# Tuning an antibody against a helix-turn-helix protein

The target is a helix-turn-helix protein from Cytophagales, possibly a single domain of it.

Target sequence: MPFRLWLVFLQGISLLELMEDKEIITAYGKLLKEYRERLNLSQEALADLIDSHPTHISRLENGHKQPTLVTIFKLAAALDLKPEGYIKAISESLRKE

Starting antibody Fv, with heavy (H:) and light (L:) chains each numbered sequentially and target residues left unprefixed: VH: QVQLLESGGGLVQPGGSLRLSCAASGFLSYLRALSWVRQAPGKGLEWVSGIGPSPNDIYYADSVKGRFTISRDNSKNTLYLQMNSLRAEDTAVYYCARAHSVTNIKSGLSYWGQGTLVTVSS VL: QSVLTQPPSASGTPGQRVTISCSGSSSNIGGNDVSWYQQLPGTAPKLLIYKNDRRQSGVPDRFSGSKSGTSASLAISGLQSEDEADYYCSAWDSSLNAGVFGGGTKLTVL

This is the structural model for those sequences.
């Protein structure tokens, strides 16, 4: 009986970890797209602000690439956001879902 | 809204000193590359100095090197230009401007203040 | 005088296409991106073109930029009376370690 509860608990922890990573990356990308569109910026225009390529922006927005910490700071600055404000917005987005 | 507001201009004698301020709002100035550009009355634009987010990313035009010092106060979100040993040819409207690229001082300047007039006259 | 060379004046009639040239060297235009600015009398400059040919947000598509070798060009198609202004090119100069501007071009709309 304790062993079966332990297996379910371990399974739940592992599954939650996988869901959280994917959810965080997806939430980042969704918020990036929302902020970019609010400023009426194309993916090319936003890429230009951080000396990147529009395919990089597209991959981030679609959740196909995890941003580096440096990329998070550069994009926050490009969108005229505080870096901590962007992280806060991601956290809030995850809490609501 | 992104805004840049210059202040500290005025009348000063040759050899004098003046400190210009550029108050930034709507963004964190220490995350961005910023420049000073001047325009003498009836003349063209002249780039003066720039500062990037990296602490060693500071540049000066040869015409002001050794006399002017660019700096910023991150707690006040303000860019400064300390101008020493002023000359008549330093008479200009001084603009504060923000680079288009987040970190690249070499990019174009996408936001400009309205300028502050410095007059160097005997 | 200015590091980048522009014609001091240009003119055109409404609806015409006008070009403004900017001539530099390998240390500036040849190796670095060109930007273009519009300045209306008594106002701060406004960025029109960055990275040689990219329009800044809010700039009409009748403004275009190009670069070839050590020279750059701003073109204004469908010229309008509100385009009457001073125009400046700019680039970084790697030998001076500084930004540089052209001397400016006064555009008159006839």
């Amino acid at each position: 009986m304790p062993f079966r509860l332990w297996l379910v608990f371990l399974q739940g922890i592992s599954l939650l970890e996988l869901m959280e990573d994917k959810e965080i990356i997806t939430a980042y990308g969704k918020l990036l797209k929302e902020y970019r569109e609010r400023l009426n910026l194309s993916q090319e225009a936003l890429a230009d602000l951080i000396d990147s390529h529009p395919t990089h922006i597209s991959r981030l927005e679609n959740g196909h690439k995890q941003p580096t910490l440096v990329t998070i700071f550069k994009l926050a600055a490009a969108l005229d956001l505080k870096p901590e404000g962007y992280i806060k917005a991601i956290s809030e987005s995850l809490r609501k879902e | 809204q992104v805004q840049l507001l210059e202040s500290g201009g005025g009348l000063v004698q040759p050899g004098g000193s003046l400190r210009l301020s550029c108050a930034a709002s709507g963004f964190l100035s220490y995350l961005r590359a910023l420049s000073w550009v001047r325009q003498a009355p009836g003349k063209g634009l002249e780039w003066v100095s720039g500062i990037g987010p990296s602490p060693n990313d500071i540049y000066y035009a040869d015409s002001v090197k050794g006399r002017f010092t660019i700096s910023r106060d991150n707690s006040k979100n303000t860019l400064y230009l300390q101008m020493n040993s002023l000359r008549a040819e330093d008479t200009a409207v001084y603009y504060c401007a923000r680079a288009h690229s987040v970190t690249n001082i070499k990019s174009g300047l996408s936001y400009w203040g309205q300028g502050t007039l410095v007059t160097v006259s005997s | 005088q200015s590091v980048l060379t522009q014609p001091p004046s240009a003119s055109g009639t409404p609806g015409q296409r006008v070009t403004i040239s900017c001539s530099g060297s390998s240390s500036n235009i040849g190796g670095n991106d060109v930007s273009w600015y519009q300045q209306l009398p008594g106002t701060a400059p406004k960025l029109l073109i960055y990275k040689n040919d990219r329009r800044q947000s809010g700039v009409p598509d009748r403004f275009s930029g190009s670069k070839s070798g050590t020279s750059a060009s701003l073109a204004i198609s469908g010229l309008q009376s509100e385009d009457e202004a001073d125009y400046y090119c700019s680039a970084w100069d790697s030998s001076l370690n500084a930004g540089v501007f052209g001397g400016g071009t006064k555009l008159t709309v006839l």

All structures and binding outcomes here are computed predictions, and none comes from an experiment.

## Candidate 1

What happens when the starting design receives H:R98K and H:N104I?

Predicted binding is greatly reduced, so the start remains the running best. In CDR-H3, H:Arg98 forms a salt bridge with Asp80 in a target loop, while H:Asn104 only grazes Asp51. The candidate has no reliable pose to inspect. Lysine keeps the charge but may miss the geometry of arginine's broad guanidinium group, although either mutation could be responsible.

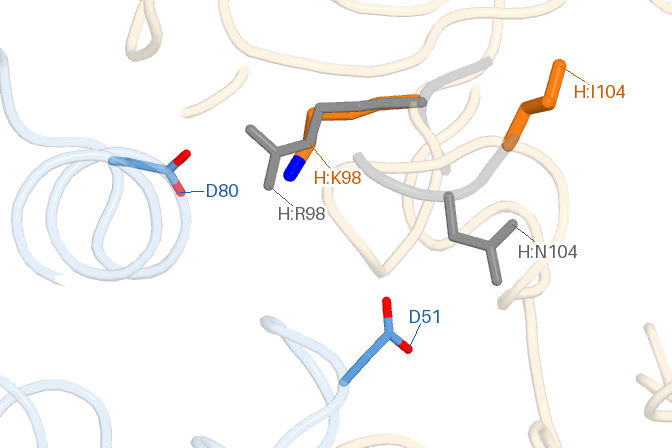
H:R98K and H:N104I are laid onto the earlier pose near Asp51 and Asp80, with old side chains gray, new ones orange and target residues blue. These views use one predicted model apiece and draw its polar contacts as dashes; some don't hold up in repeat predictions, and the text doesn't count them.

## Candidate 2

How does the starting design fare with H:T103N and L:Y50W?

It ranks worse, and neither mutation is kept. The framework residue L:Tyr50 packs against and hydrogen-bonds to Asp48 on a target helix. Tryptophan keeps only the packing, and H:His100 and L:Lys51 stop packing against that aspartate. In CDR-H3, H:Asn103 rests against Lys74, whereas threonine merely brushed Asp51. Losing the tyrosine hydroxyl plausibly outweighs this gain.

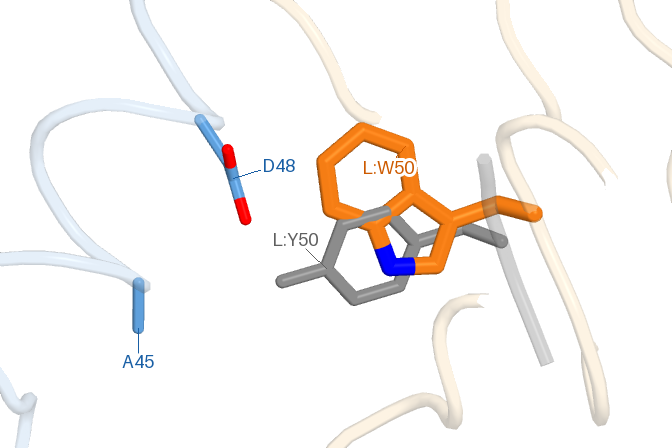
L:Y50W is shown with Ala45 and Asp48.

## Candidate 3

What is the effect of H:L31I together with L:Y50R?

The predicted effect is negative, leaving the start in place. H:Leu31 in CDR-H1 spans Ala77 and Pro83, but isoleucine, which branches nearer the backbone, reaches only Ala77. L:Arg50 makes a salt bridge with Asp48, and H:His100 trades its packing there for a hydrogen bond. Meanwhile L:Lys51 loses its packing on Asp48, and L:Arg54 its salt bridge with Glu44. The added charge may disturb its basic neighbors.

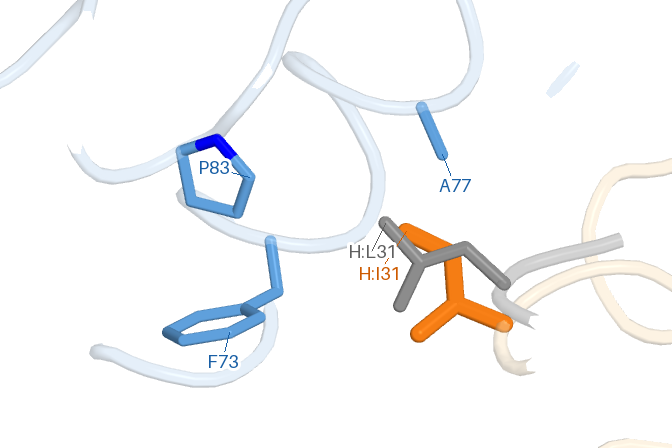
H:L31I is shown with Phe73, Ala77 and Pro83.

## Candidate 4

How do H:N104T and L:S57L compare with the start?

Predicted binding is improved, and this candidate becomes the running best. L:Ser57 in CDR-L2 has no lasting contact, but the larger leucine lies against Asn40 in a target loop. H:Thr104 skims Asp51 much as asparagine did. Nearby, H:Val102 gains packing against Leu49, Ile50 and Lys74, suggesting a better-seated CDR-H3. The benefit cannot be assigned to either mutation alone.

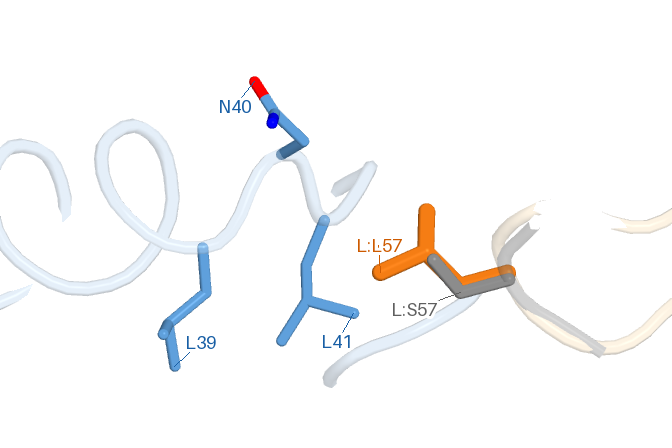
L:S57L is shown with Leu39, Asn40 and Leu41.

## Candidate 5

What follows from adding H:L28P while reverting the light chain with L:L57S?

Predicted binding is essentially unchanged, so candidate 4 stays the running best. In CDR-H1, H:Leu28 touches Lys82, while proline fits against both Leu81 and Lys82. H:Arg32 also gains packing on Ala77. The restored serine, however, makes only glancing contact with Asn40. A gain at one site may cancel a loss at the other.

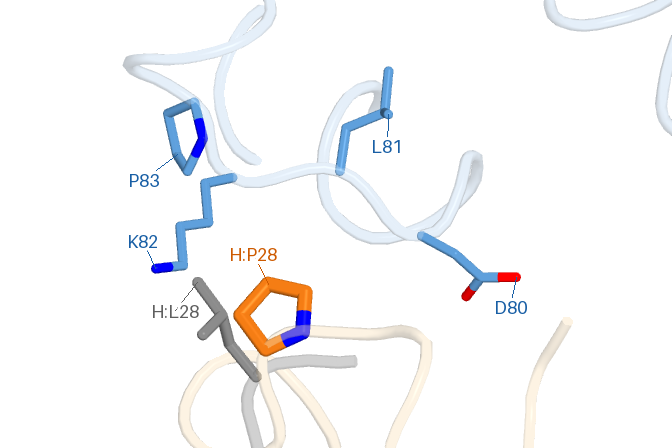
H:L28P is shown with Asp80, Leu81, Lys82 and Pro83.

## Candidate 6

What if H:L28P is paired with H:A99P instead?

This is expected to be a stronger binder than candidate 4 and replaces it as the running best. H:Pro28 again adds Leu81 to the Lys82 contact, this time with L:Leu57 retained. The framework residue H:Val2 now packs against Asp80, although L:Lys51 loses its packing on Asp48. Neither alanine nor proline at H:99 steadily touches the target, so any contribution there probably comes from restricting the shape of CDR-H3.

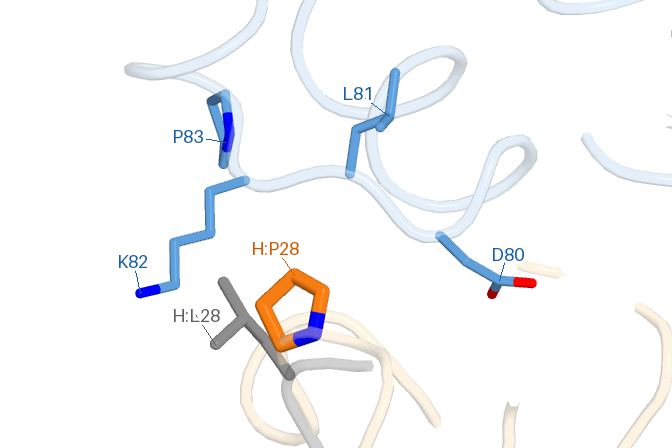
H:L28P is shown beside target residues Asp80 to Pro83.

## Candidate 7

How does the running best respond to H:S101T?

It ranks about the same, and serine stays. H:Ser101 in CDR-H3 hydrogen-bonds to Asp51, whereas threonine, with its extra methyl group, packs against Leu49. H:Pro28 picks up contact with Asp80, but H:His100 loses its packing on Asp48 and H:Val102 its packing on Leu49. The exchanges appear to balance.

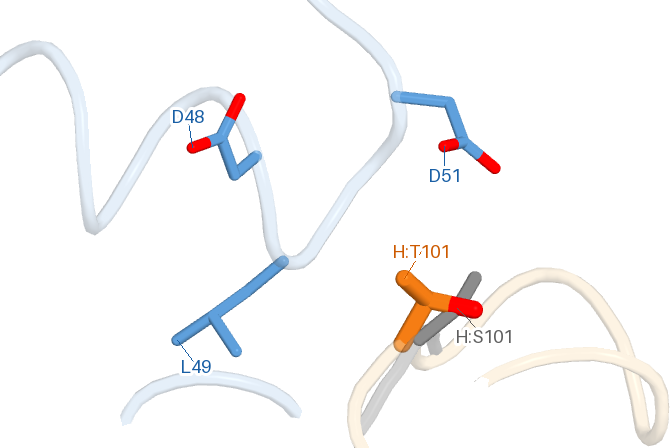
H:S101T is shown with Asp48, Leu49 and Asp51.

## Candidate 8

What do L:K51M and L:R54L do in CDR-L2?

Predicted binding is much weaker, and both are discarded. L:Lys51 forms salt bridges with Asp48 and Asp51, and L:Arg54 with Glu44 and Asp48. With uncharged, hydrophobic side chains in their place, no trustworthy pose emerges. This acidic patch probably needs positive partners, though the paired change cannot show which matters more.

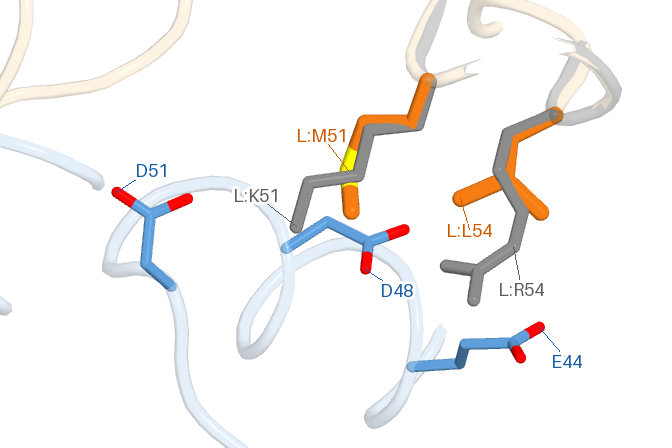
L:K51M and L:R54L are laid onto the earlier pose near Glu44, Asp48 and Asp51.

## Candidate 9

How does H:P28I alone compare with the running best?

The candidate ranks worse, so proline is retained. Isoleucine keeps the Lys82 contact but loses Leu81, resembling the original leucine. Proline's advantage therefore seems to come from its compact ring and constrained backbone, which a larger hydrophobic side chain does not reproduce.

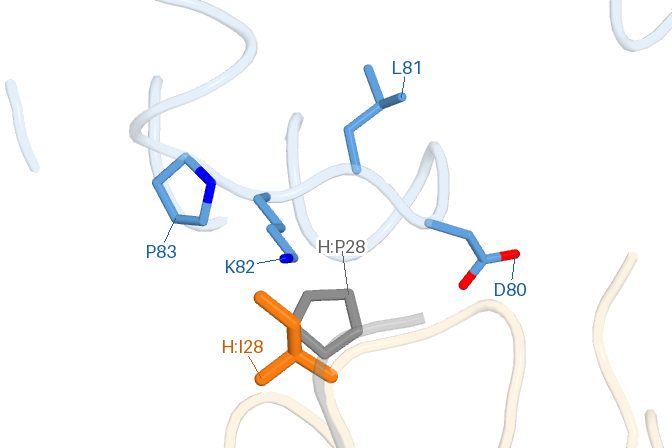
H:P28I is shown with Asp80, Leu81, Lys82 and Pro83.

## Candidate 10

What is predicted for H:R32S in CDR-H1?

The predicted effect is strongly negative, and candidate 6 stands. H:Arg32 hydrogen-bonds to the backbone of Ala77, near the end of a target helix, and forms a salt bridge with Asp80. Serine has neither the reach nor the charge for this, and the candidate cannot be placed confidently. As the only mutation, it points to H:Arg32 as an anchor.

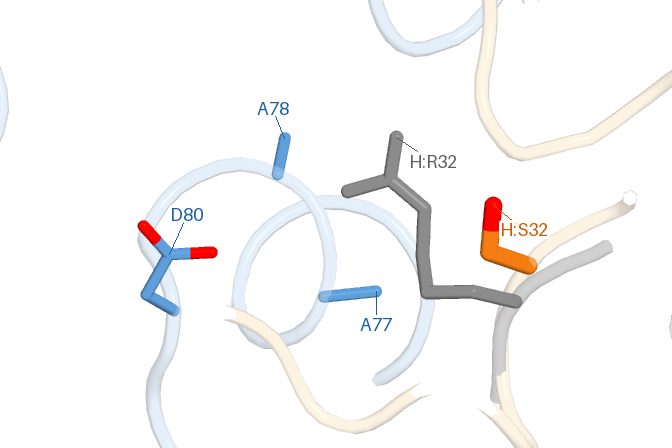
H:R32S is shown with Ala77, Ala78 and Asp80.

## Candidate 11

Where do H:G26D and H:R98P leave the design?

It is expected to be a far weaker binder and is set aside. H:Pro98 has no stable target contact, so the arginine's salt bridge with Asp80 is gone. In CDR-H1, H:Asp26 just grazes Asp80, as glycine did, but brings a like charge nearby. H:Val102 also loses its packing on Leu49, and L:Lys51 its bridge to Asp51. With candidate 1, this suggests that H:Arg98 matters, although neither candidate isolates it.

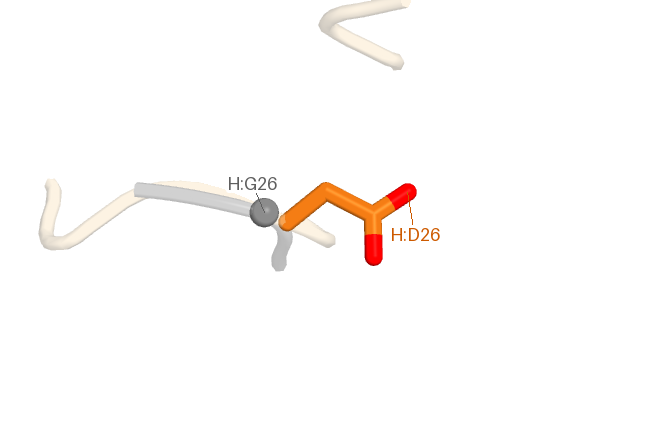
H:G26D is shown, with no target residue close enough to be drawn.

## Candidate 12

What comes of H:F27S in CDR-H1?

Predicted binding falls sharply, so phenylalanine stays. Both side chains pack against Asp80, and the only contact lost is the packing of H:Val102 on Leu49. The contacts do not explain so large a drop. The aromatic ring may support the loop's shape in a way that serine cannot.

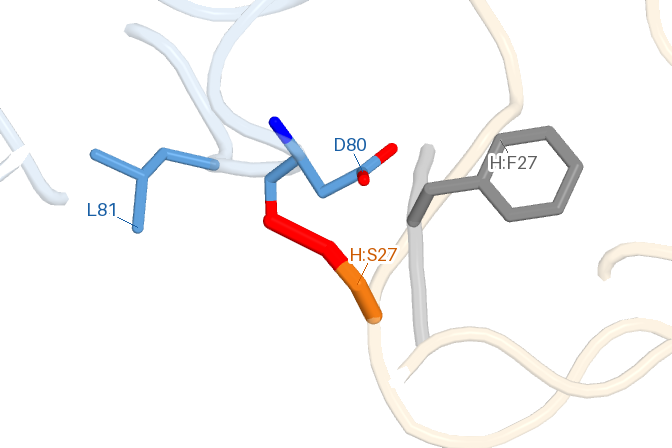
H:F27S is shown with Asp80 and Leu81.

## Candidate 13

How does the combination of H:L31G and H:Y111N perform?

Predicted binding is weaker, and the running best is unchanged. Glycine gives up leucine's hydrophobic contact with Ala77 and Pro83. At H:111 in CDR-H3, neither residue steadily meets the target. L:Lys51 regains packing on Asp48, but H:Val2, H:His100 and H:Val102 lose theirs on Asp80, Asp48 and Leu49, respectively. The missing leucine is a likely cause, though H:Y111N could act indirectly.

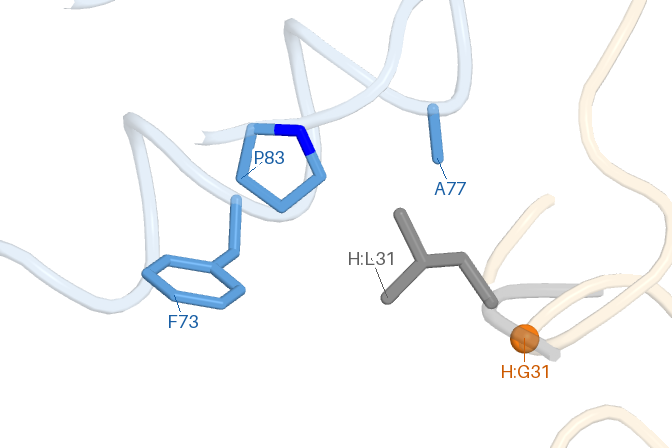
H:L31G is shown with Phe73, Ala77 and Pro83.

## Candidate 14

What results from H:G26P with L:Y50G?

The candidate ranks far worse and is dropped. Glycine at L:50 loses both the packing and the hydrogen bond that tyrosine offers Asp48, while H:His100 switches from packing on that aspartate to hydrogen-bonding with it. H:Pro26 remains at the fringe of Asp80. The absent tyrosine fits the result, but proline could also strain CDR-H1 where glycine allows flexibility.

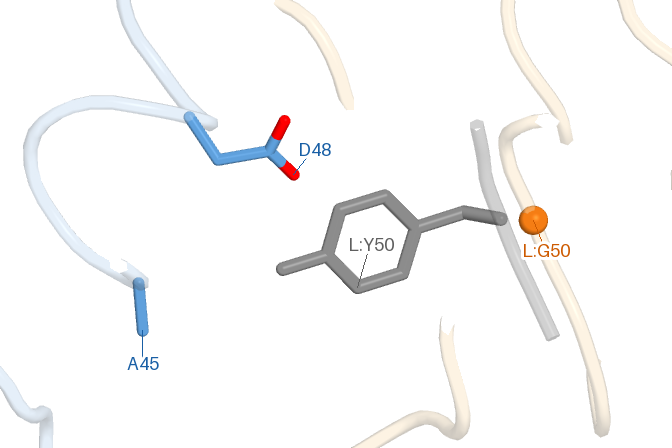
L:Y50G is shown with Ala45 and Asp48.

## Candidate 15

What is the outcome of H:P28A plus H:V102L?

Predicted binding is markedly reduced, so neither is carried forward. H:Ala28 loses proline's contacts with Leu81 and Lys82. H:Val102 nestles among Leu49, Ile50, Lys74, Ala77 and Ala78. Leucine preserves the backbone hydrogen bond to Leu49 but packs only against Lys74 and Ala77, suggesting it is too long for this hollow. H:Leu31 also loses Pro83, and L:Lys51 gains packing on Asp48 while losing its bridge to Asp51. Both mutations may contribute.

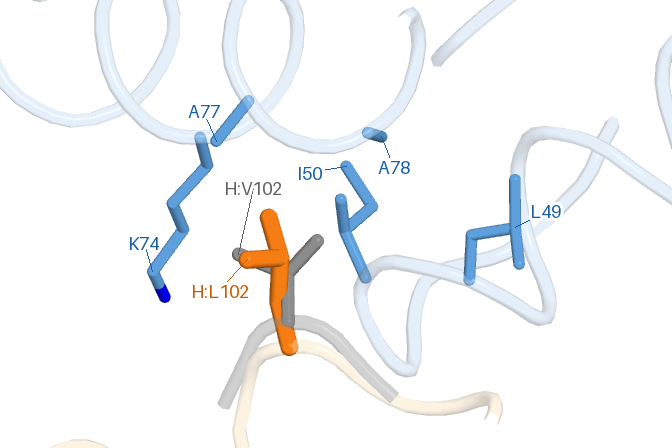
H:V102L is shown with Leu49, Ile50, Lys74, Ala77 and Ala78.

## Candidate 16

How does H:H100M in CDR-H3 affect the running best?

The predicted effect is positive, making this the new running best. Histidine packs against Asp48 and Leu49, while methionine contacts just Leu49, and H:Val102 loses its own packing there. The contacts alone do not account for the gain. A flexible, nonpolar side chain may simply suit the leucine surface better than a polar ring.

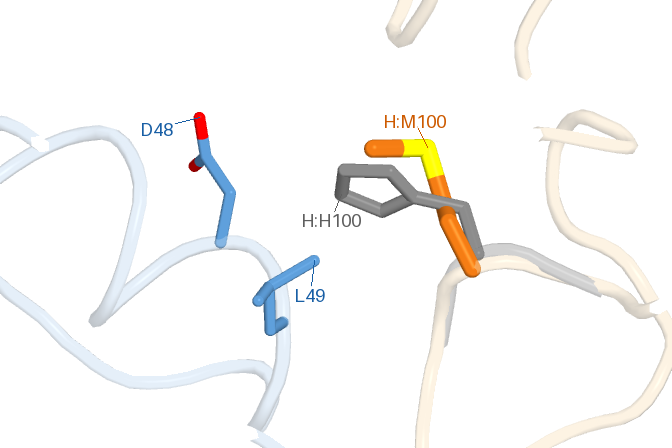
H:H100M is shown with Asp48 and Leu49.

## What the predictions favor

Candidate 16 is the best design overall, with a confidently modelled interface and much stronger predicted binding than the start. It carries H:L28P, H:A99P, H:H100M, H:N104T and L:S57L.

Final design: VH: QVQLLESGGGLVQPGGSLRLSCAASGFPSYLRALSWVRQAPGKGLEWVSGIGPSPNDIYYADSVKGRFTISRDNSKNTLYLQMNSLRAEDTAVYYCARPMSVTTIKSGLSYWGQGTLVTVSS VL: QSVLTQPPSASGTPGQRVTISCSGSSSNIGGNDVSWYQQLPGTAPKLLIYKNDRRQLGVPDRFSGSKSGTSASLAISGLQSEDEADYYCSAWDSSLNAGVFGGGTKLTVL

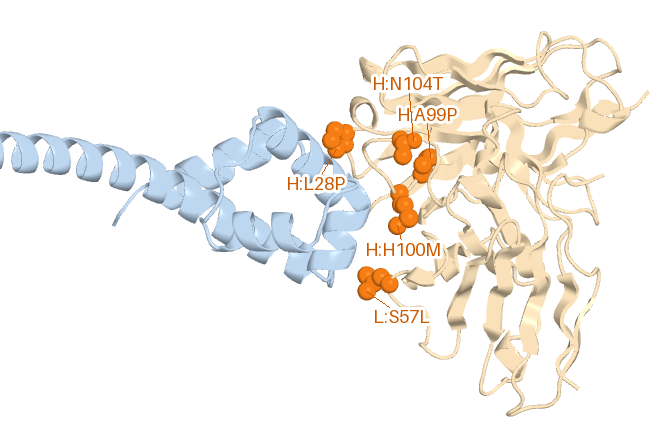
The whole final complex is shown with the target pale blue, the binder pale orange and side chains that differ from the start as orange spheres.

The predictions favor positive charge opposite the target's acidic sites. H:Arg32 and H:Arg98 engage Asp80, with H:Arg32 also holding the Ala77 backbone. L:Lys51 and L:Arg54 cover Glu44, Asp48 and Asp51, while L:Tyr50 gives Asp48 both a ring and a hydroxyl. H:Ser101 and H:Thr103 hydrogen-bond to Asp51 in the final model, though threonine serves about equally well at H:101.

Between and around these sites, the target appears to want closely fitted nonpolar side chains: compact valine at H:102, methionine at H:100 against Leu49, leucine at H:31 across Ala77 and Pro83, and proline at H:28 against Leu81 and Lys82. The large aromatic H:Phe27 is also worth keeping. L:Leu57, H:Pro99 and H:Thr104 belong to favorable pairs, with their individual value less certain.

The clearest things to avoid are serine at H:27 or H:32, isoleucine at H:28, and removing both CDR-L2 charges. On the evidence of paired mutations, the predictions also disfavor replacing H:Arg98, L:Tyr50 or H:Leu31, or enlarging H:Val102, even when the substitute looks chemically similar.